# Mutations in an antibody Fv against a helix-turn-helix protein

The target is a helix-turn-helix domain-containing protein from Sphingomonadales.

Target sequence (residues cited without a prefix): MPPRSGHPLHEANLPEPISMRINDACRFTGISRSTLYLLIASGDIEIIKLGASTLVVTESLRRFVNEKRRRAS

Starting Fv (heavy chain H:, light chain L:, each numbered sequentially): VH: EVQLQQSGVELVRAGSSVKMSCKASGYTFTDYLMNWVKQRPGQGLEWIGYNNPRRGFIAYNEKFKGKTTLTVDKSSSTAYMQLRSLTSEDSAVYFCARSLIAERGLAMDYWGQGTTLTVSS VL: DIQMTQIPSSLSASLGDRVSISCRASQDLYNIVNWYQQKPDGTIKLLIYFASKLASGVPSRFSGSGSGTDYSLTISNLEQEDIATYFCQQVYLQPWTFGGGTKLEIK

Predicted starting complex, target first:
């Protein structure tokens, strides 16, 4: 049984974000910051510019990782 | 044996267009970017752009937008660059070069032999 | 555009020498810098990627270093085959730009 008494529920119940900041994308995928920038530069990872902020499209991260898994088999 | 074999020397008149080719062999064409680089005599290297054949994504140096069109034919593993409205400033050697994967810095590890373009007035 | 200032523009050295070529960027590159060798016949090959990592098949007398805005290529124990023009390249921000080149000659 999960520890329910005295503990809040896990924040993992939140829906998956449509996009995320670079640091979060690194944590989400395990990809280094410099490699992620290069994947953005090559067009393999999609971004959205919002003023000075750069947001990484979550679906492009999933697509990239999934394609790497299939090619590695 | 990775090879990038470029089309031969081009001598063309000002105002016309030219399309040069870069045929890749020895690797999976869609796994790497294909870049184009210009070198005028006695000058350095100038990045024109790339095609990402897996994504169908193309990036251009803004300086060359409107001058160049980059395409690929995945079935023949061939990249193409068309230059239009040619002037004497377009006379140069043009290289194709593949980029390594992002983990290797997108570094251009194999280069074609270059195509020499001479534009006459 | 990111400016890549490469110095010196030309360099004359003796066999066995240790030489260094400098590349300074107009902004931080986060080590996303590559180095290339162009032989006199015009052929180009990769030497160094990610500022300091040796490309496959490149002799260990080549090394790269630097961070931030300042990067360098060092050739130890200079050999006749090292006669070439050397270029740095940034891949951090498009348009990707090269340094102006360093022509190395053996005296």
């Amino acid at each position: 049984m999960p520890p329910r008494s005295g503990h809040p529920l896990h924040e993992a119940n939140l829906p998956e974000p449509i996009s995320m900041r670079i640091n979060d994308a690194c944590r989400f995928t395990g990809i280094s910051r410099s490699t992620l920038y290069l994947l953005i530069a090559s067009g393999d990872i999609e971004i959205i510019k919002l003023g000075a902020s750069t947001l990484v499209v979550t679906e492009s991260l999933r697509r990239f990782v999934n394609e790497k898994r299939r090619r590695a088999s | 044996e990775v090879q990038l074999q470029q089309s031969g020397v081009e001598l063309v008149r000002a105002g016309s267009s030219v399309k040069m080719s870069c045929k890749a062999s020895g690797y999976t064409f869609t796994d790497y970017l294909m870049n184009w680089v210009k070198q005028r005599p006695g000058q350095g290297l100038e990045w024109i752009g790339y095609n990402n054949p897996r994504r169908g994504f193309i990036a251009y140096n803004e300086k060359f937008k409107g001058k160049t069109t980059l395409t690929v034919d995945k079935s023949s593993s061939t990249a193409y660059m068309q230059l239009r409205s040619l002037t004497s400033e377009d006379s140069a050697v043009y290289f194709c070069a593949r980029s390594l994967i992002a983990e290797r810095g997108l570094a251009m590890d194999y280069w074609g032999q270059g195509t020499t373009l001479t534009v006459s007035s | 555009d990111i400016q890549m200032t490469q110095i010196p523009s030309s360099l004359s050295a003796s066999l066995g020498d240790r030489v260094s070529i400098s590349c300074r960027a107009s902004q931080d590159l986060y080590n996303i810098v590559n180095w290339y060798q162009q032989k006199p016949d015009g052929t180009i090959k990769l030497l160094i990627y990610f500022a300091s990592k040796l490309a496959s098949g490149v002799p260990s007398r080549f090394s790269g270093s630097g961070s931030g805005t300042d990067y360098s290529l060092t050739i130890s124990n200079l050999e006749q085959e090292d006669i070439a023009t050397y270029f740095c390249q940034q891949v951090y921000l498009q348009p990707w730009t090269f340094g102006g080149g360093t022509k190395l000659e053996i005296k």

All structures and binding effects described here are computed predictions, and experiments could show otherwise.

## Round 1

H:Leu33 to Val, H:Tyr50 to Lys and H:Phe57 to Asp are made together. H:Leu33 and H:Tyr50 rest against Ser42, the tyrosine also hydrogen-bonds to the backbone of Ala41 and Ser42, and H:Phe57 covers Gly43. The predicted verdict is greatly reduced binding, so the starting design remains the current lead. The variant has no reliable bound pose. Replacing two rings with charged groups probably strips the cover from the end of this target helix, although no single mutation can be blamed.

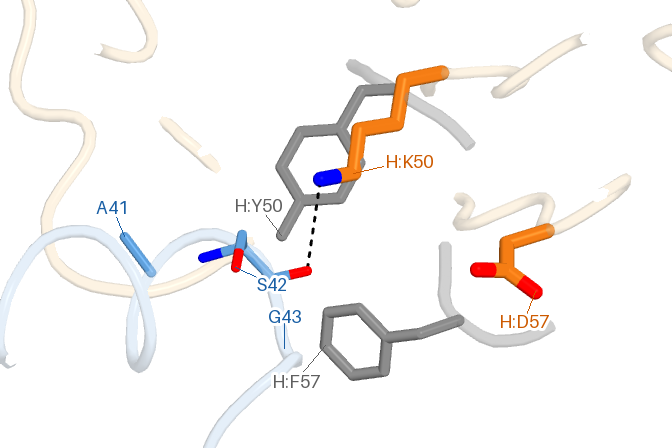
H:Tyr50 to Lys and H:Phe57 to Asp, with old side chains in gray, new ones in orange and target residues Ala41, Ser42 and Gly43 in blue. The close-ups each come from a single predicted structure, whose polar contacts are dashed; some don't hold up in repeat predictions, and the text doesn't count them.

## Round 2

H:Arg55 to Ile replaces a residue that forms salt bridges with Asp44 and Glu67 while lying near the like charge of Arg63. Should it be adopted, the target is expected to be held more weakly, and the arginine stays. The new contacts are uncertain, but isoleucine cannot pair with carboxylates, and those pairings likely outweigh any repulsion from Arg63.

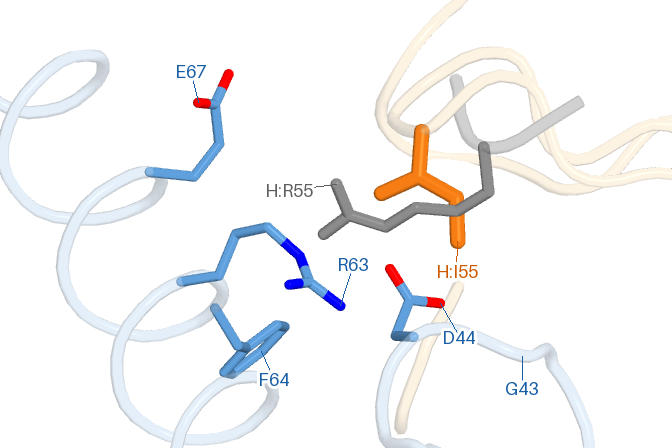
H:Arg55 to Ile, shown with Asp44, Arg63 and Glu67.

## Round 3

H:Ala102 to Leu, H:Gly105 to Phe and H:Leu106 to Phe all fall in CDR-H3. H:Ala102 contacts Leu38 and Leu39, H:Gly105 grazes Leu38, and H:Leu106 meets Leu38 and Ser42. Carrying these mutations, the modelled complex appears far less stable than with the current lead, and they are dropped. No dependable pose emerges. Together, the larger side chains may overfill the space against the helix despite being hydrophobic.

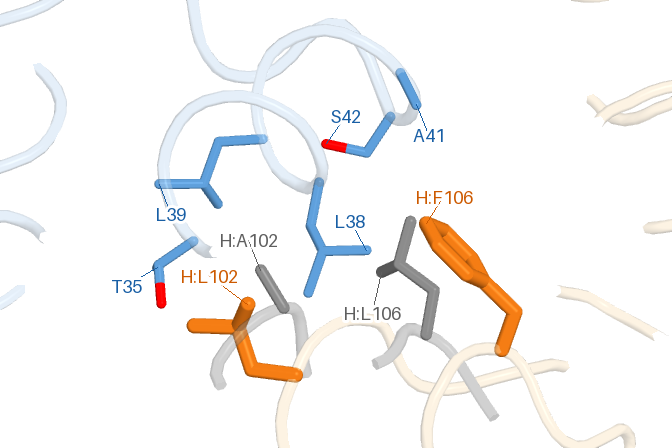
H:Ala102 to Leu and H:Leu106 to Phe, shown with Leu38, Leu39 and Ser42.

## Round 4

This round combines H:Asp31 to Glu, H:Phe57 to Tyr and H:Gly105 to Leu. The original residues respectively form a salt bridge with Arg71, cover Gly43 and brush Leu38. The computed verdict is sharply reduced binding, and the current lead stands. The binder cannot be placed with confidence. Two of the mutations are conservative, which casts suspicion on losing the small, flexible glycine, but its effect is not isolated.

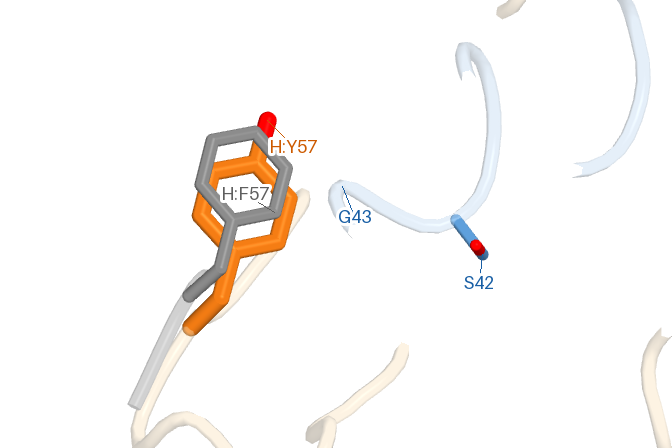
H:Phe57 to Tyr, shown with Ser42 and Gly43.

## Round 5

The mutations are H:Leu33 to Met, H:Asn52 to Ser and L:Phe50 to Met. H:Leu33 touches Ser42, H:Asn52 hydrogen-bonds to that residue's backbone, and L:Phe50 lies against Ser34 and Leu38. With these adopted, the target is predicted to be held more weakly, so none is kept. The resulting geometry is unresolved. Serine may be too short for the hydrogen bond, and flexible methionines may fit less snugly.

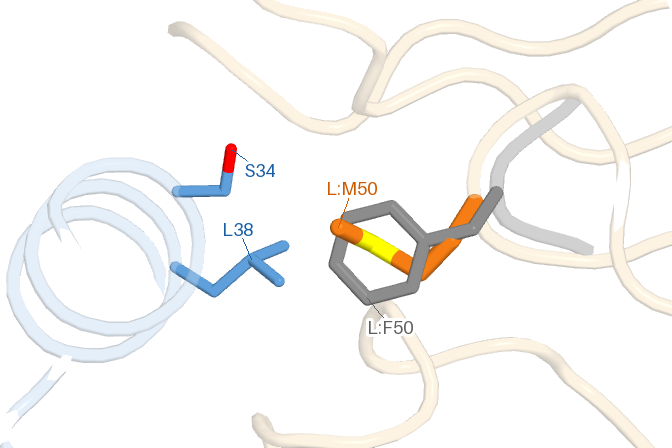
L:Phe50 to Met, shown with Ser34 and Leu38.

## Round 6

L:Tyr92 to Leu alters a CDR-L3 residue with no persistent target contact. Carrying it, the modelled complex appears about as stable as with the current lead, which is retained. The leucine makes no lasting contact either, which probably explains why the exchange matters little here.

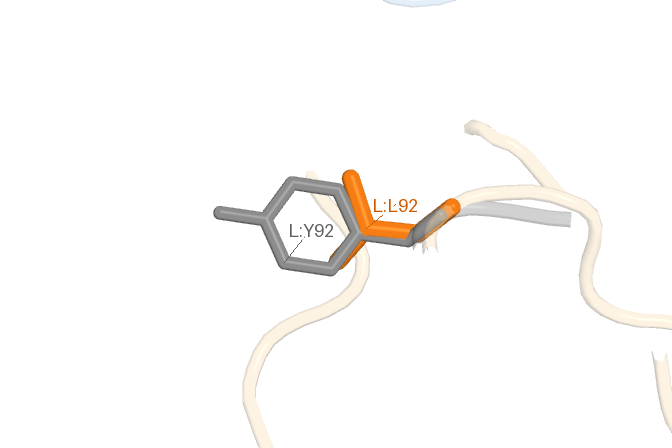
L:Tyr92 to Leu, with no target residue near enough to be drawn.

## Round 7

H:Asp31 to Trp accompanies H:Leu106 to Ile and L:Val91 to Ile. H:Asp31 pairs with Arg71, H:Leu106 contacts Leu38 and Ser42, and L:Val91 also meets Leu38. The predicted verdict on this set is greatly reduced binding, and it is discarded. There is no trustworthy pose to inspect. Tryptophan cannot form the salt bridge, and the isoleucines change branching or bulk around Leu38, so either effect could contribute.

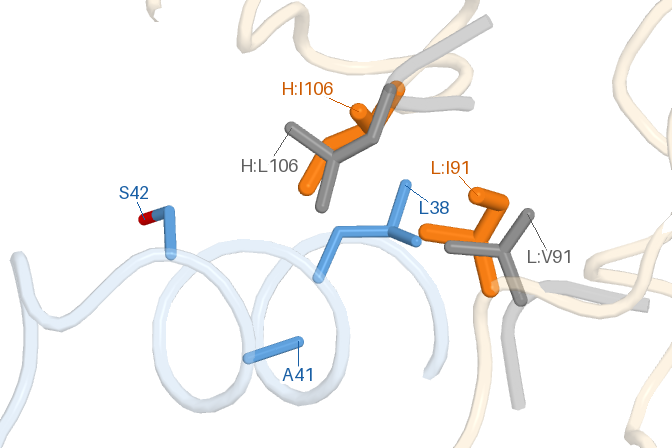
H:Leu106 to Ile and L:Val91 to Ile, shown with Leu38, Ala41 and Ser42.

## Round 8

H:Leu33 to Ser, H:Gly105 to Trp and H:Leu106 to Tyr are tested together. Both leucines touch Ser42, and H:Leu106 also sits against Leu38, which H:Gly105 only skims. Should these be adopted, the target is expected to be held far more weakly, so the current lead is unchanged. The variant finds no convincing pose. Large rings in CDR-H3 may crowd the helix, while serine offers less nonpolar surface to Ser42.

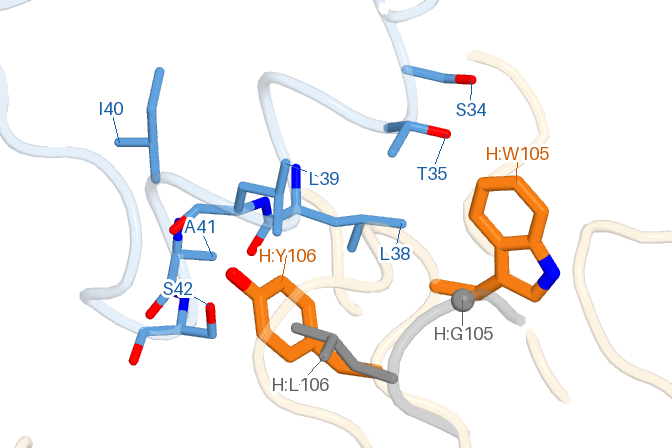
H:Leu106 to Tyr and H:Gly105 to Trp, overlaid on the earlier design's pose, with Leu38, Leu39 and Ser42 among the target residues.

## Round 9

H:Ala102 to Val is combined with L:Tyr30 to Leu and L:Tyr92 to Leu. The alanine contacts Leu38 and Leu39, whereas neither tyrosine consistently reaches the target. Carrying all three, the modelled complex appears more stable, and this variant becomes the current lead.

H:Val102 keeps the alanine's partners, L:Leu30 meets Ser34 and Tyr37, and L:Leu92 also rests on Tyr37. Elsewhere, H:Tyr50 and H:Leu106 gain packing against Ala41, and H:Tyr50 adds a hydrogen bond to the Gly43 backbone. The salt bridges from H:Asp31 to Arg71 and H:Glu103 to Lys68 are lost, as is the packing of L:Val91 against Leu38. Broader nonpolar coverage of the helix plausibly outweighs these losses. Because L:Tyr92 to Leu is neutral alone, the gain likely needs at least one of the other mutations.

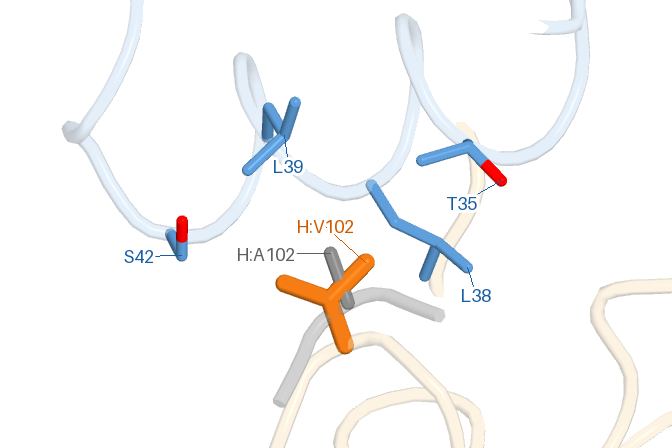
H:Ala102 to Val, shown with Thr35, Leu38, Leu39 and Ser42.

## Round 10

L:Ile32 to Gln changes a CDR-L1 residue that lies against Ser34 and Leu38. The computed verdict is greatly reduced binding, and the isoleucine is kept. No reliable pose shows where the glutamine goes, but its polar amide is probably a poor partner for the hydrocarbon side chain of Leu38.

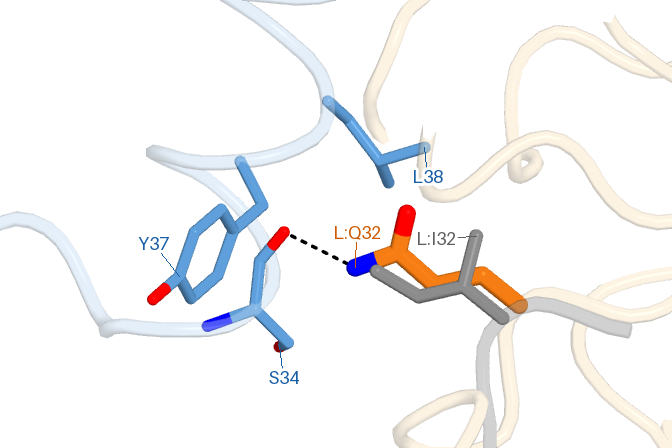
L:Ile32 to Gln, shown with Ser34, Tyr37 and Leu38.

## Round 11

The mutations are H:Asn52 to His, H:Arg55 to Asn and H:Leu106 to Gly. H:Asn52 hydrogen-bonds to the Ser42 backbone, H:Arg55 pairs with Asp44 and Glu67, and H:Leu106 spans Leu38, Ala41 and Ser42. With these adopted, the target is predicted to be held more weakly, and they are set aside.

None of the new residues keeps a steady contact, and packing is lost between H:Leu33 and Ser42 and between H:Tyr50 and Ala41. H:Ile101 takes over the former partners of H:Leu106, and H:Arg54 no longer lies near the like charge of Arg71, but this apparently fails to compensate.

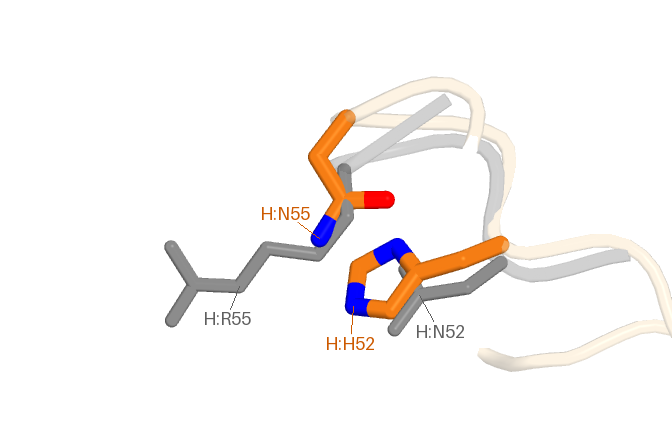
H:Arg55 to Asn and H:Asn52 to His, with the old binder overlaid on the new pose and no target residue near enough to be drawn.

## Round 12

L:Val91 to Met lengthens a residue now in only slight contact with Leu38 and Ala41. Carrying it, the modelled complex appears far less stable than with the current lead, so the valine remains. Without a dependable pose, contacts do not explain the loss. One possibility is that the site has little room for anything larger than valine.

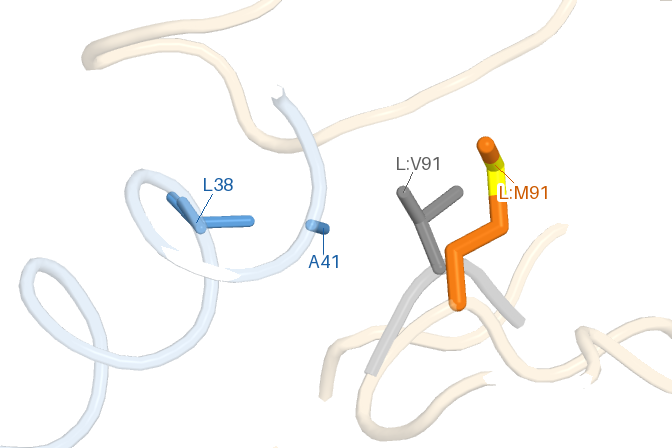
L:Val91 to Met, shown with Leu38 and Ala41.

## Round 13

L:Gln94 to His replaces a CDR-L3 residue that hydrogen-bonds to the Ala41 backbone. The predicted verdict is improved binding, and the mutation joins the current lead. Histidine preserves the hydrogen bond and also packs against Ala41. Its flat ring likely helps by adding contact surface while still satisfying the backbone.

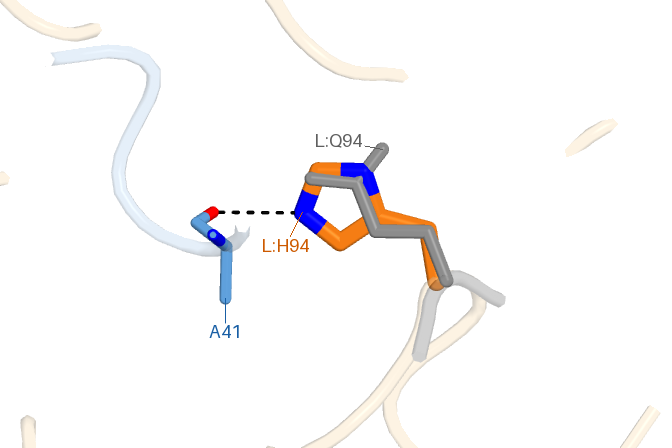
L:Gln94 to His, shown with Ala41.

## Round 14

H:Ala107 to Gly, L:Asn31 to Ser and L:Trp96 to Phe each shrink a residue. Only the tryptophan has a steady target contact, with Ala41. Should these be adopted, the target is expected to be held more tightly, and all three enter the current lead. L:Phe96 still meets Ala41, and the other two still lack lasting contacts. The contacts therefore leave the gain unexplained, though smaller residues might let the loops settle more easily.

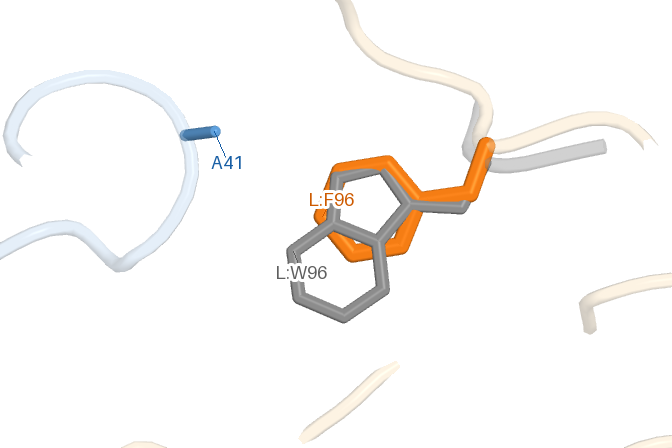
L:Trp96 to Phe, shown with Ala41.

## Round 15

This round combines L:Phe50 to Gln, L:Val91 to Tyr and L:His94 to Val. L:Phe50 rests on Leu38, L:Val91 grazes Leu38 and Ala41, and L:His94 both packs against and hydrogen-bonds to Ala41. Carrying these mutations, the modelled complex appears far less stable, and the current lead is retained. The bound arrangement is uncertain. Added polarity beside Leu38, the bulk of L:Tyr91 and a side chain unable to hydrogen-bond to Ala41 are all plausible causes.

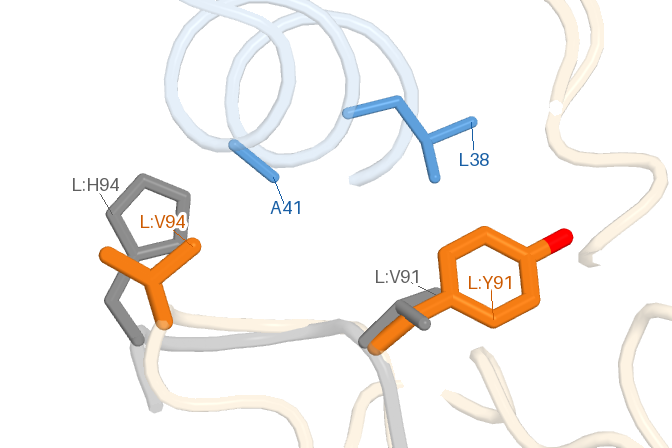
L:Val91 to Tyr and L:His94 to Val, shown with Leu38 and Ala41.

## Final design and target preferences

The best design carries the mutations of rounds 9, 13 and 14. It is predicted to bind far better than the starting Fv, with moderate confidence in the modelled interface.

Final Fv: VH: EVQLQQSGVELVRAGSSVKMSCKASGYTFTDYLMNWVKQRPGQGLEWIGYNNPRRGFIAYNEKFKGKTTLTVDKSSSTAYMQLRSLTSEDSAVYFCARSLIVERGLGMDYWGQGTTLTVSS VL: DIQMTQIPSSLSASLGDRVSISCRASQDLLSIVNWYQQKPDGTIKLLIYFASKLASGVPSRFSGSGSGTDYSLTISNLEQEDIATYFCQQVLLHPFTFGGGTKLEIK

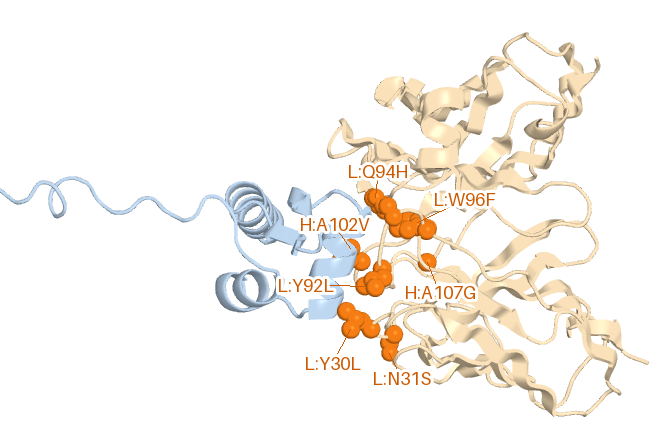
The whole final complex, with the target in pale blue, the binder in pale orange and side chains that differ from the start as orange spheres.

The predictions favor closely fitted nonpolar cover along the target helix from Ser34 to Ser42. Medium-sized aliphatic side chains at H:Val102, H:Leu106 and L:Ile32 surround Leu38 together with the ring of L:Phe50, while L:Leu30 and L:Leu92 extend the surface to Tyr37.

At the helix end, they favor hydrogen bonds to the target backbone from H:Tyr50, H:Asn52 and L:His94, flanked by nonpolar packing from H:Leu33, H:Phe57 and L:Phe96. A positive charge at H:Arg55 suits Asp44 and Glu67. The salt bridge from H:Asp31 to Arg71 is present again in the final model, although round 9 suggests it is dispensable.

Single mutations argue against a polar replacement for L:Ile32, a longer side chain at L:Val91 and a nonpolar replacement for H:Arg55. Less directly, the combined mutations disfavor charges in place of H:Tyr50 and H:Phe57, bulk at H:Gly105, and enlarging, reshaping or removing the side chain of H:Leu106.